# Tuning a nanobody against a DUF2007 protein

The target, a DUF2007 domain-containing protein from a Nitrospirota bacterium: MSREDEQGQQWVVFRTVYDPTEAAMIKDLLESGGIDVIVRSSKVTPYPVNIGRMGEVKILIRSSDLEEARKIIPED

The starting nanobody: QVQLVESGGGLVQAGGSLRLSCAASGYTSSIVIMGWFRQAPGKEREGVAAMSLIIDITLYADSVKGRFTISRDKGKNTVYLQMDSLKPEDTATYYCAALSSLPRGRTGLQWGQGTQVTVSS

The predicted pose of the binder on its target:
């Protein structure tokens, strides 16, 4: 008996990028490899505006997919 | 770091074929994905086809599946887009894109300057 179905359904950040097209490209490739993906954009806060954090796009995958995602998009 | 040069665009009659090429140069060992996007005047840029350079995965937009084929030369960082059964709706500027893996889990996206494809009815 295992609780990994519930644990494996948790969403974790796989990559953070700043270009929405880059995010879409990563999402599409992971999905074609069978991995469910959520793309979450970090919106500009009203005040103060933090240029270094403006436009962040987080690519989330299920924690159980981390190993497979790393095969598709390896880290440097 | 990475430069992309597209070629192979042109004018073709509906039903015809073209083959686009994209040659990558510079620090190409970091490239993990290459693909093609297109943009018609007054429209948003859209993905057409992409492939992993790491594992055997390709993907296509629904509108081109069965008509377009992405491929690469083994041992070179050149990708191709074979475009068959072309339709006037395929008229656009076609851009090559490359996604690189960078230090500390970062990625970077590079674009070519584009090549025009015009399909006459």
């Amino acid at each position: 008996m295992s609780r990994e179905d519930e644990q494996g359904q948790q969403w974790v950040v796989f990559r953070t990028v700043y270009d929405p097209t880059e995010a879409a490209m990563i999402k599409d490739l992971l999905e074609s490899g069978g991995i469910d993906v959520i793309v979450r954009s970090s919106k500009v806060t009203p005040y103060p505006v933090n240029i270094g954090r403006m436009g962040e796009v987080k690519i989330l995958i299920r924690s159980s997919d981390l190993e497979e995602a790393r095969k598709i998009i390896p880290e440097d | 770091q990475v430069q992309l040069v597209e070629s192979g665009g042109g004018l073709v009659q509906a039903g015809g074929s073209l083959r686009l090429s994209c040659a990558a140069s510079g620090y190409t060992s970091s490239i993990v994905i290459m693909g093609w996007f297109r943009q018609a005047p007054g429209k948003e840029r859209e993905g057409v086809a992409a492939m992993s350079l790491i594992i055997d995965i390709t993907l296509y937009a629904d509108s081109v599946k069965g008509r377009f084929t992405i491929s690469r030369d083994k041992g070179k960082n050149t990708v191709y887009l074979q475009m068959d059964s072309l339709k006037p709706e395929d008229t656009a500027t076609y851009y090559c894109a490359a996604l690189s893996s960078l230090p500390r889990g970062r990625t970077g996206l590079q674009w070519g300057q584009g090549t025009q494809v015009t399909v006459s009815s």

The site centred on a helical stretch of the target, where hydrophobic Met25, Ile26 and Leu29 lay among Thr21, Glu22 and Asp28. It extended to Ile72, Pro74 and Asp76 near the C-terminus. All three nanobody CDRs contributed, along with framework residues Phe37 and Trp111.

Every structure and outcome here is a computed prediction, unverified by experiment. Mutations are always in the nanobody, numbered sequentially rather than by an antibody scheme. Each candidate was built from and compared with the current lead, initially the starting nanobody.

## 1. I54V

Shortening this CDR2 residue left predicted binding about the same. Valine still rested against the target's Pro74, so isoleucine's extra carbon seemed dispensable. A new backbone hydrogen bond from nanobody Gly105 to target Arg15 brought no evident benefit.

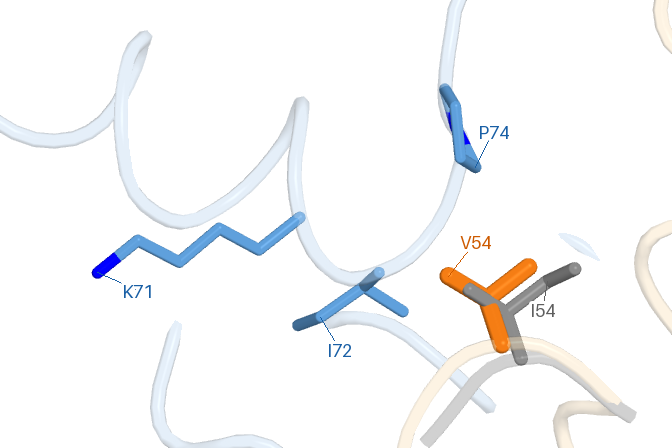
I54V near target Lys71, Ile72 and Pro74, with the old side chain gray, the new one orange and target residues blue. The close-ups each come from a single predicted structure, whose polar contacts are dashed; the text follows the consensus of the predictions, so the two can differ.

## 2. G105R

Arginine at this CDR3 position made little difference to predicted binding. Glycine had only grazed the target's Arg15, while the new side chain brought its positive charge near the target's Arg70. Nanobody Ser101 also lost its hydrogen bond to the backbone of target Asp76, yet neither change proved costly.

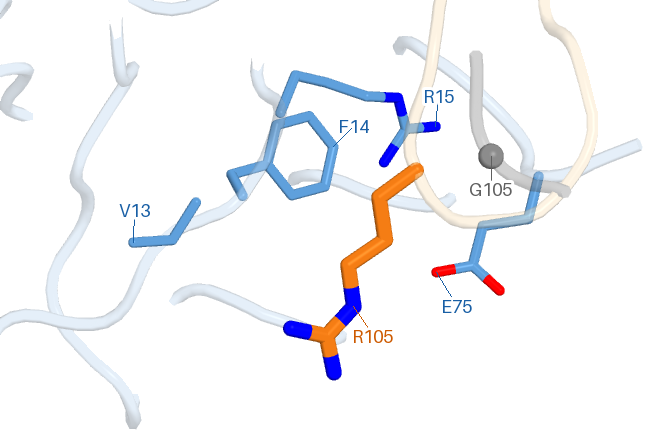
G105R near target Phe14, Arg15 and Glu75.

## 3. T58H, G108D and L109R

Together, these mutations were predicted to diminish binding sharply, and the complex could not be modelled reliably. Thr58 in CDR2 had no consistent contact, but in CDR3, Gly108 skirted the target's Glu22 and Leu109 covered its Thr21, Glu22 and Met25. Adding an acid beside Glu22 or replacing the greasy leucine with a charge could each have hurt.

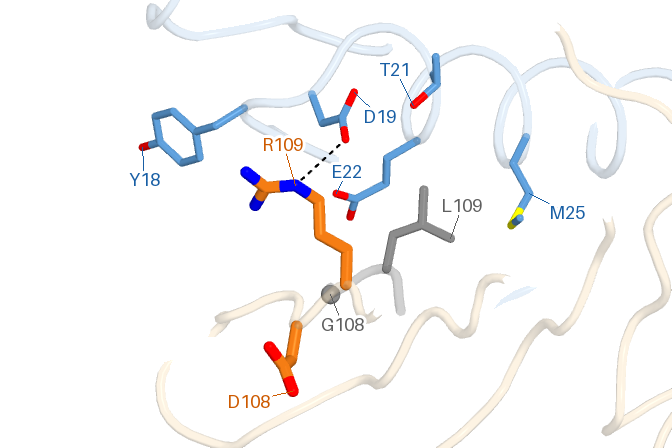
L109R and G108D near target Asp19, Thr21, Glu22 and Met25.

## 4. S52W, L102K and G108Y

A steep drop in predicted binding followed this trio, with no dependable binding geometry. Ser52 in CDR2 had sat against target Leu29, while Leu102 and Gly108 in CDR3 only brushed Asp76 and Glu22. Two large rings in place of tiny residues may have crowded the interface.

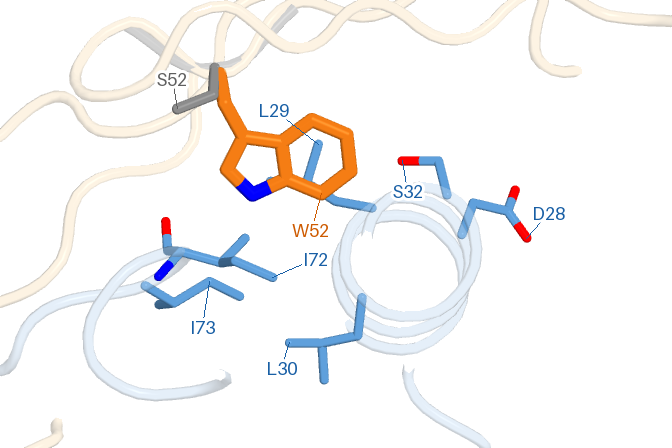
S52W laid onto the earlier design's pose, near target Leu29, Ile72 and Ile73.

## 5. I57L

This CDR2 swap was essentially neutral for predicted binding. Isoleucine had touched the target's Leu29, and leucine, which branches farther from the backbone, also reached Ser32 and Ile72. The broader contact was not enough to displace the current lead.

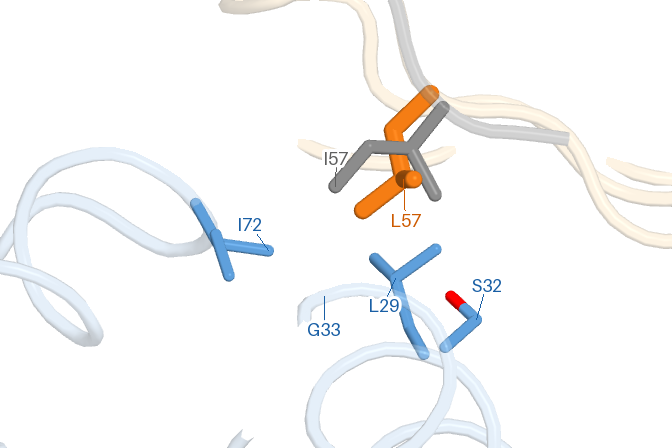
I57L near target Leu29, Ser32 and Ile72.

## 6. S52R, A97L and L102V

This combination was predicted to diminish binding, and its placement on the target was uncertain. Ala97 and Leu102 in CDR3 had made little or no contact. Arginine at 52 was a plausible culprit, being long and charged where serine had met the target's hydrophobic Leu29, but it was never tested alone.

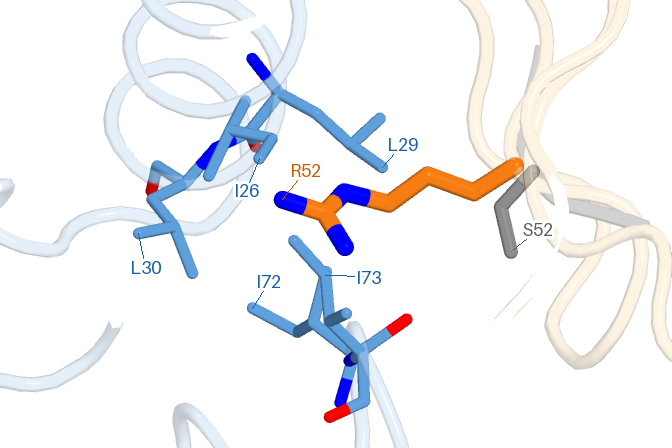
S52R laid onto the earlier design's pose, near target Ile26, Leu29 and Ile72.

## 7. I33V, I57L and G105P

These mutations were predicted to boost binding, and all were carried into a new lead. Val33 in CDR1 kept isoleucine's contacts with target Met25 and Leu29. Leu57 spread from Leu29 onto Ser32, Gly33 and Ile72, while Pro105 made no lasting contact.

Elsewhere, nanobody Val32 met target Pro74, and Ser52 gained a hydrogen bond to the backbone of target Ile72. Ser101 traded its bonds to the backbone of target Pro74 and Asp76 for one to the Asp76 side chain, and Thr107 lost its bond to target Glu22. I57L alone had been neutral, so the gain probably involved at least one of the other mutations.

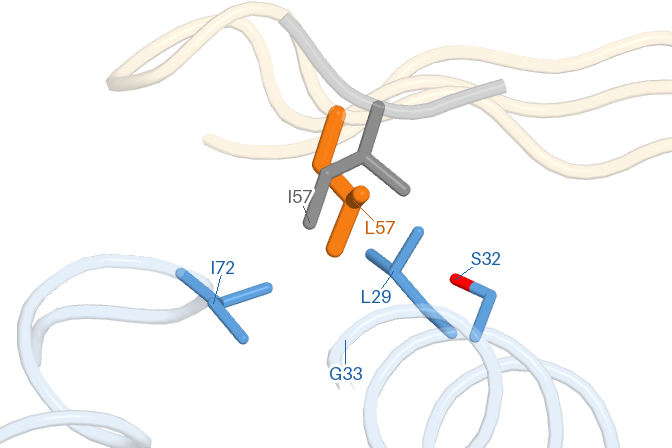
I57L near target Leu29, Ser32, Gly33 and Ile72.

## 8. I55F

Phenylalanine at this CDR2 position was predicted to diminish binding severely. Isoleucine had nestled against the target's Ile72, whereas the mutant had no convincing placement. Both side chains are hydrophobic, so the ring's size or flat shape was the likely problem.

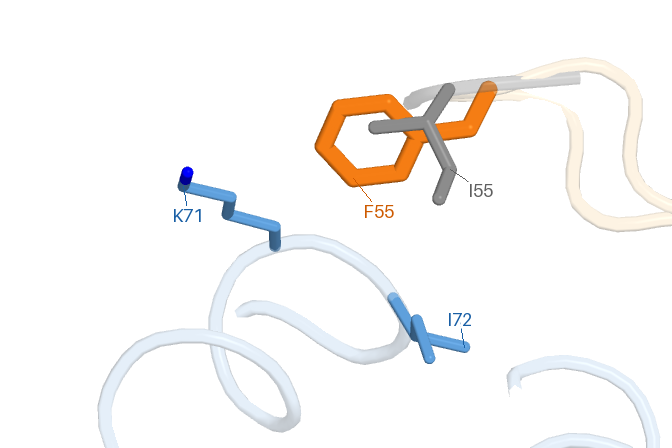
I55F near target Lys71 and Ile72.

## 9. V33A

Trimming this CDR1 residue further was predicted to boost binding, and the candidate became the current lead. Alanine only skimmed the target's Met25 and Leu29, which valine had pressed against, and nanobody Leu57 lost contact with Leu29. Fewer contacts do not explain a gain, though a smaller side chain may have let the surfaces settle together.

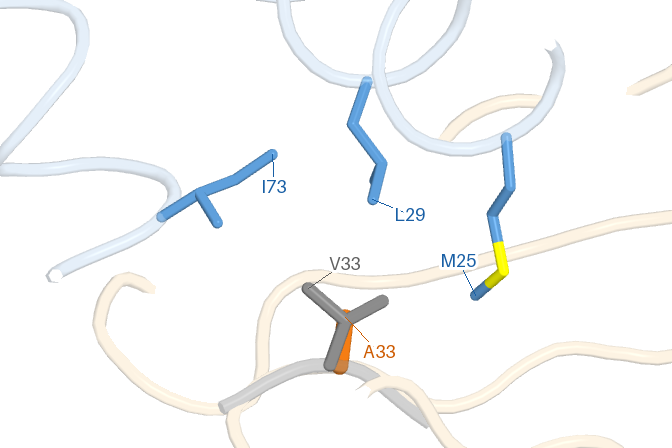
V33A near target Met25, Leu29 and Ile73.

## 10. G108S

Predicted binding held steady with serine at this CDR3 position. Glycine had lain at the fringe of target Asp19 and Glu22, and serine made firmer contact with Asp19. A small polar group evidently fitted this acidic edge, but it was not kept.

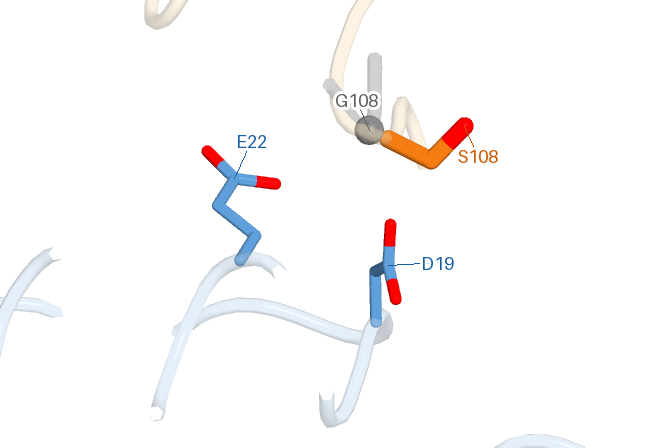
G108S near target Asp19 and Glu22.

## 11. V32M, L59Y and L99V

This set was predicted to diminish binding greatly, leaving no trustworthy complex. It altered a hydrophobic contact in each CDR: Val32 on the target's Pro74, Leu59 on its Asp28, Leu29 and Ser32, and Leu99 on its Glu22, Ile26 and Ile73. Extra bulk at 32 or 59, or shorter reach at 99, could have been responsible.

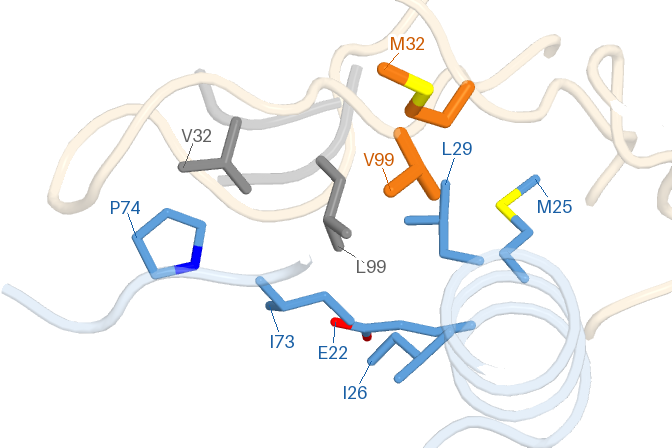
L99V and V32M near target Glu22, Ile26, Ile73 and Pro74.

## 12. L109D

With aspartate at 109, predicted binding fell steeply and the docking became unreliable. Leucine had covered target Thr21, Glu22 and Met25, while its backbone formed a hydrogen bond with Asp19. Aspartate removed that hydrophobic cover and probably added repulsion from the two target acids.

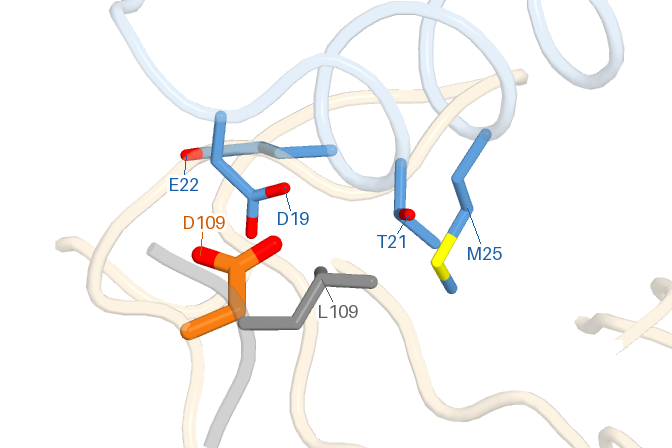
L109D laid onto the earlier design's pose, near target Asp19, Thr21, Glu22 and Met25.

## 13. S100D

This CDR3 mutation had no appreciable effect on predicted binding. Like serine, aspartate stayed at the margin of the target's Arg15 and formed no salt bridge. Nanobody Leu102 slipped off target Asp76 at no apparent cost.

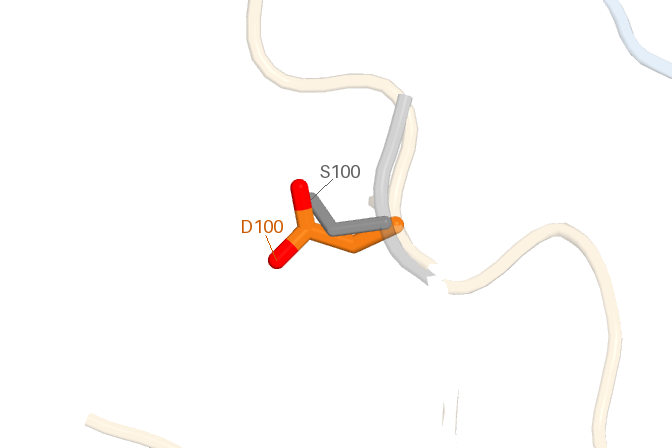
S100D, with no target residue close enough to be drawn.

## 14. L109Q

Glutamine at 109 was predicted to diminish binding substantially. It touched target Asp19 and Glu22 but lost leucine's contacts with Thr21 and Met25, along with the backbone hydrogen bond. Because glutamine is uncharged, repulsion could not be the whole story at this position, and the loss of hydrophobic packing fitted all three replacements.

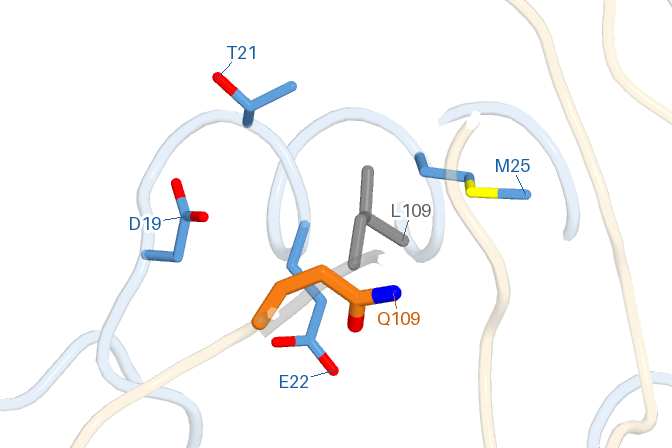
L109Q near target Asp19, Thr21, Glu22 and Met25.

## 15. I54A

Alanine at 54 was predicted to boost binding, making this the current lead. Its methyl group still reached the target's Pro74, and nanobody Leu102 lost contact with target Asp76. The contacts offered no clear reason for the gain. Since valine had been neutral in an earlier background, any relief from crowding may have needed the deeper cut.

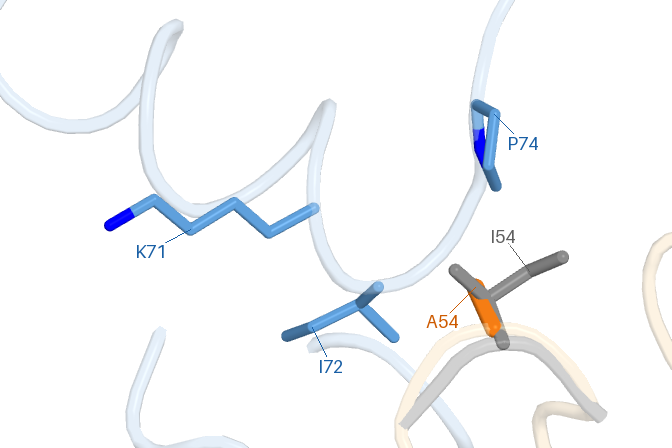
I54A near target Lys71, Ile72 and Pro74.

## 16. L99R, P103H and G108W

These CDR3 mutations were predicted to diminish binding heavily, and no credible arrangement emerged. Leu99 had lain against the target's Glu22, Ile26 and Ile73, while Pro103 and Gly108 only edged its acidic residues. A charge between two isoleucines or a bulky ring at 108 might account for the loss.

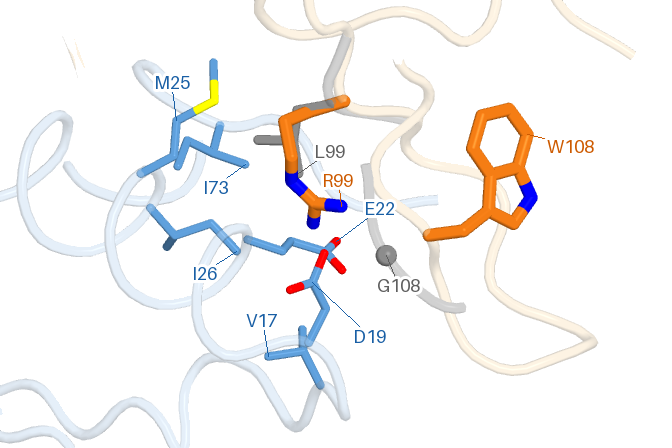
L99R and G108W laid onto the earlier design's pose, near target Asp19, Glu22, Ile26 and Ile73.

## 17. S101R

Arginine at this CDR3 position scarcely moved predicted binding. Serine had by now only faint contact with target Pro74 and Asp76, and arginine leaned against Asp76. Despite the opposite charges, no salt bridge appeared, and the current lead stood.

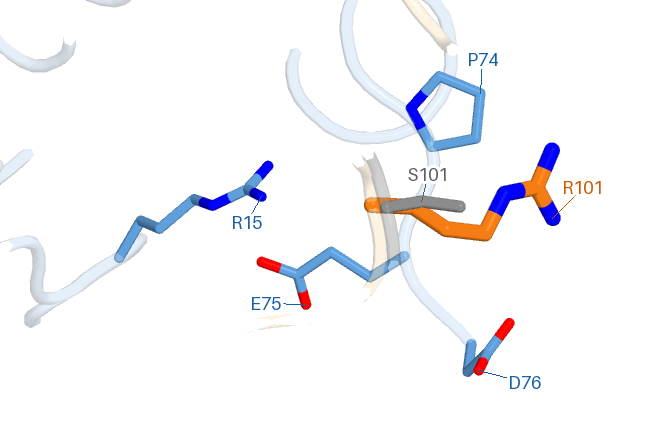
S101R near target Arg15, Pro74, Glu75 and Asp76.

## 18. L99M

Methionine matched leucine in predicted binding and was not adopted. It kept the contacts with target Glu22, Ile26 and Ile73 and added Met25. A flexible hydrophobic chain with similar reach apparently did the same job.

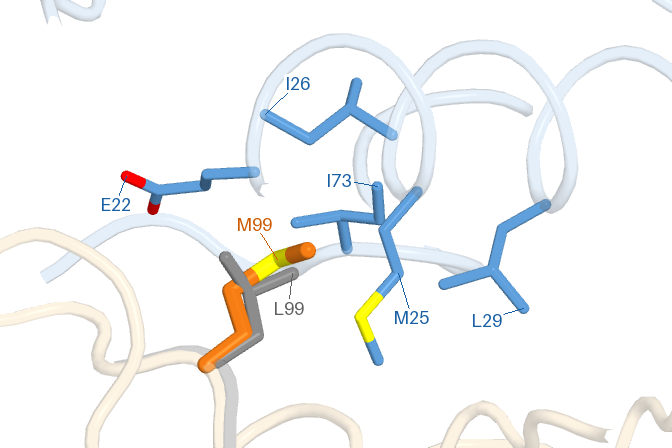
L99M near target Glu22, Met25, Ile26 and Ile73.

## What the predictions favor

The best design was candidate 15, carrying I33A, I54A, I57L and G105P. It had a confidently modelled interface and was predicted to bind far better than the starting nanobody.

Its sequence: QVQLVESGGGLVQAGGSLRLSCAASGYTSSIVAMGWFRQAPGKEREGVAAMSLAIDLTLYADSVKGRFTISRDKGKNTVYLQMDSLKPEDTATYYCAALSSLPRPRTGLQWGQGTQVTVSS

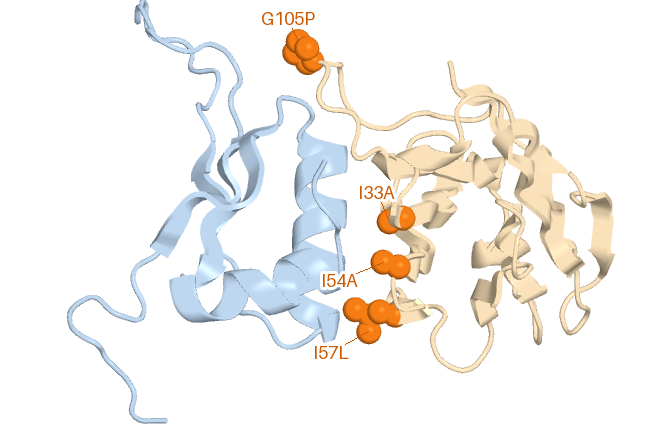
The final complex, with the target pale blue, the nanobody pale orange and side chains that differ from the start as orange spheres.

The predictions favored hydrophobic cover along the target's helix. Leucine at nanobody position 109 had the clearest support, joining Phe37 and Trp111 around target Thr21 and Met25. Position 99 accepted leucine or methionine against target Ile26 and Ile73, while Leu59 and Leu57 covered the stretch from target Asp28 to Ser32.

Near the target's C-terminus, compact side chains suited the models: Ile55 against Ile72, Ser52 bonded to that residue's backbone, and Val32 and Ala54 against Pro74. Alanine was also preferred at 33, facing target Met25 and Leu29.

The changes to avoid were polar or charged residues at 109 and an aromatic ring at 55. Large residues at 52 and 108 were also suspect, though tested only in combinations. Adding charges at the peripheral positions 100, 101 and 105 brought no predicted benefit.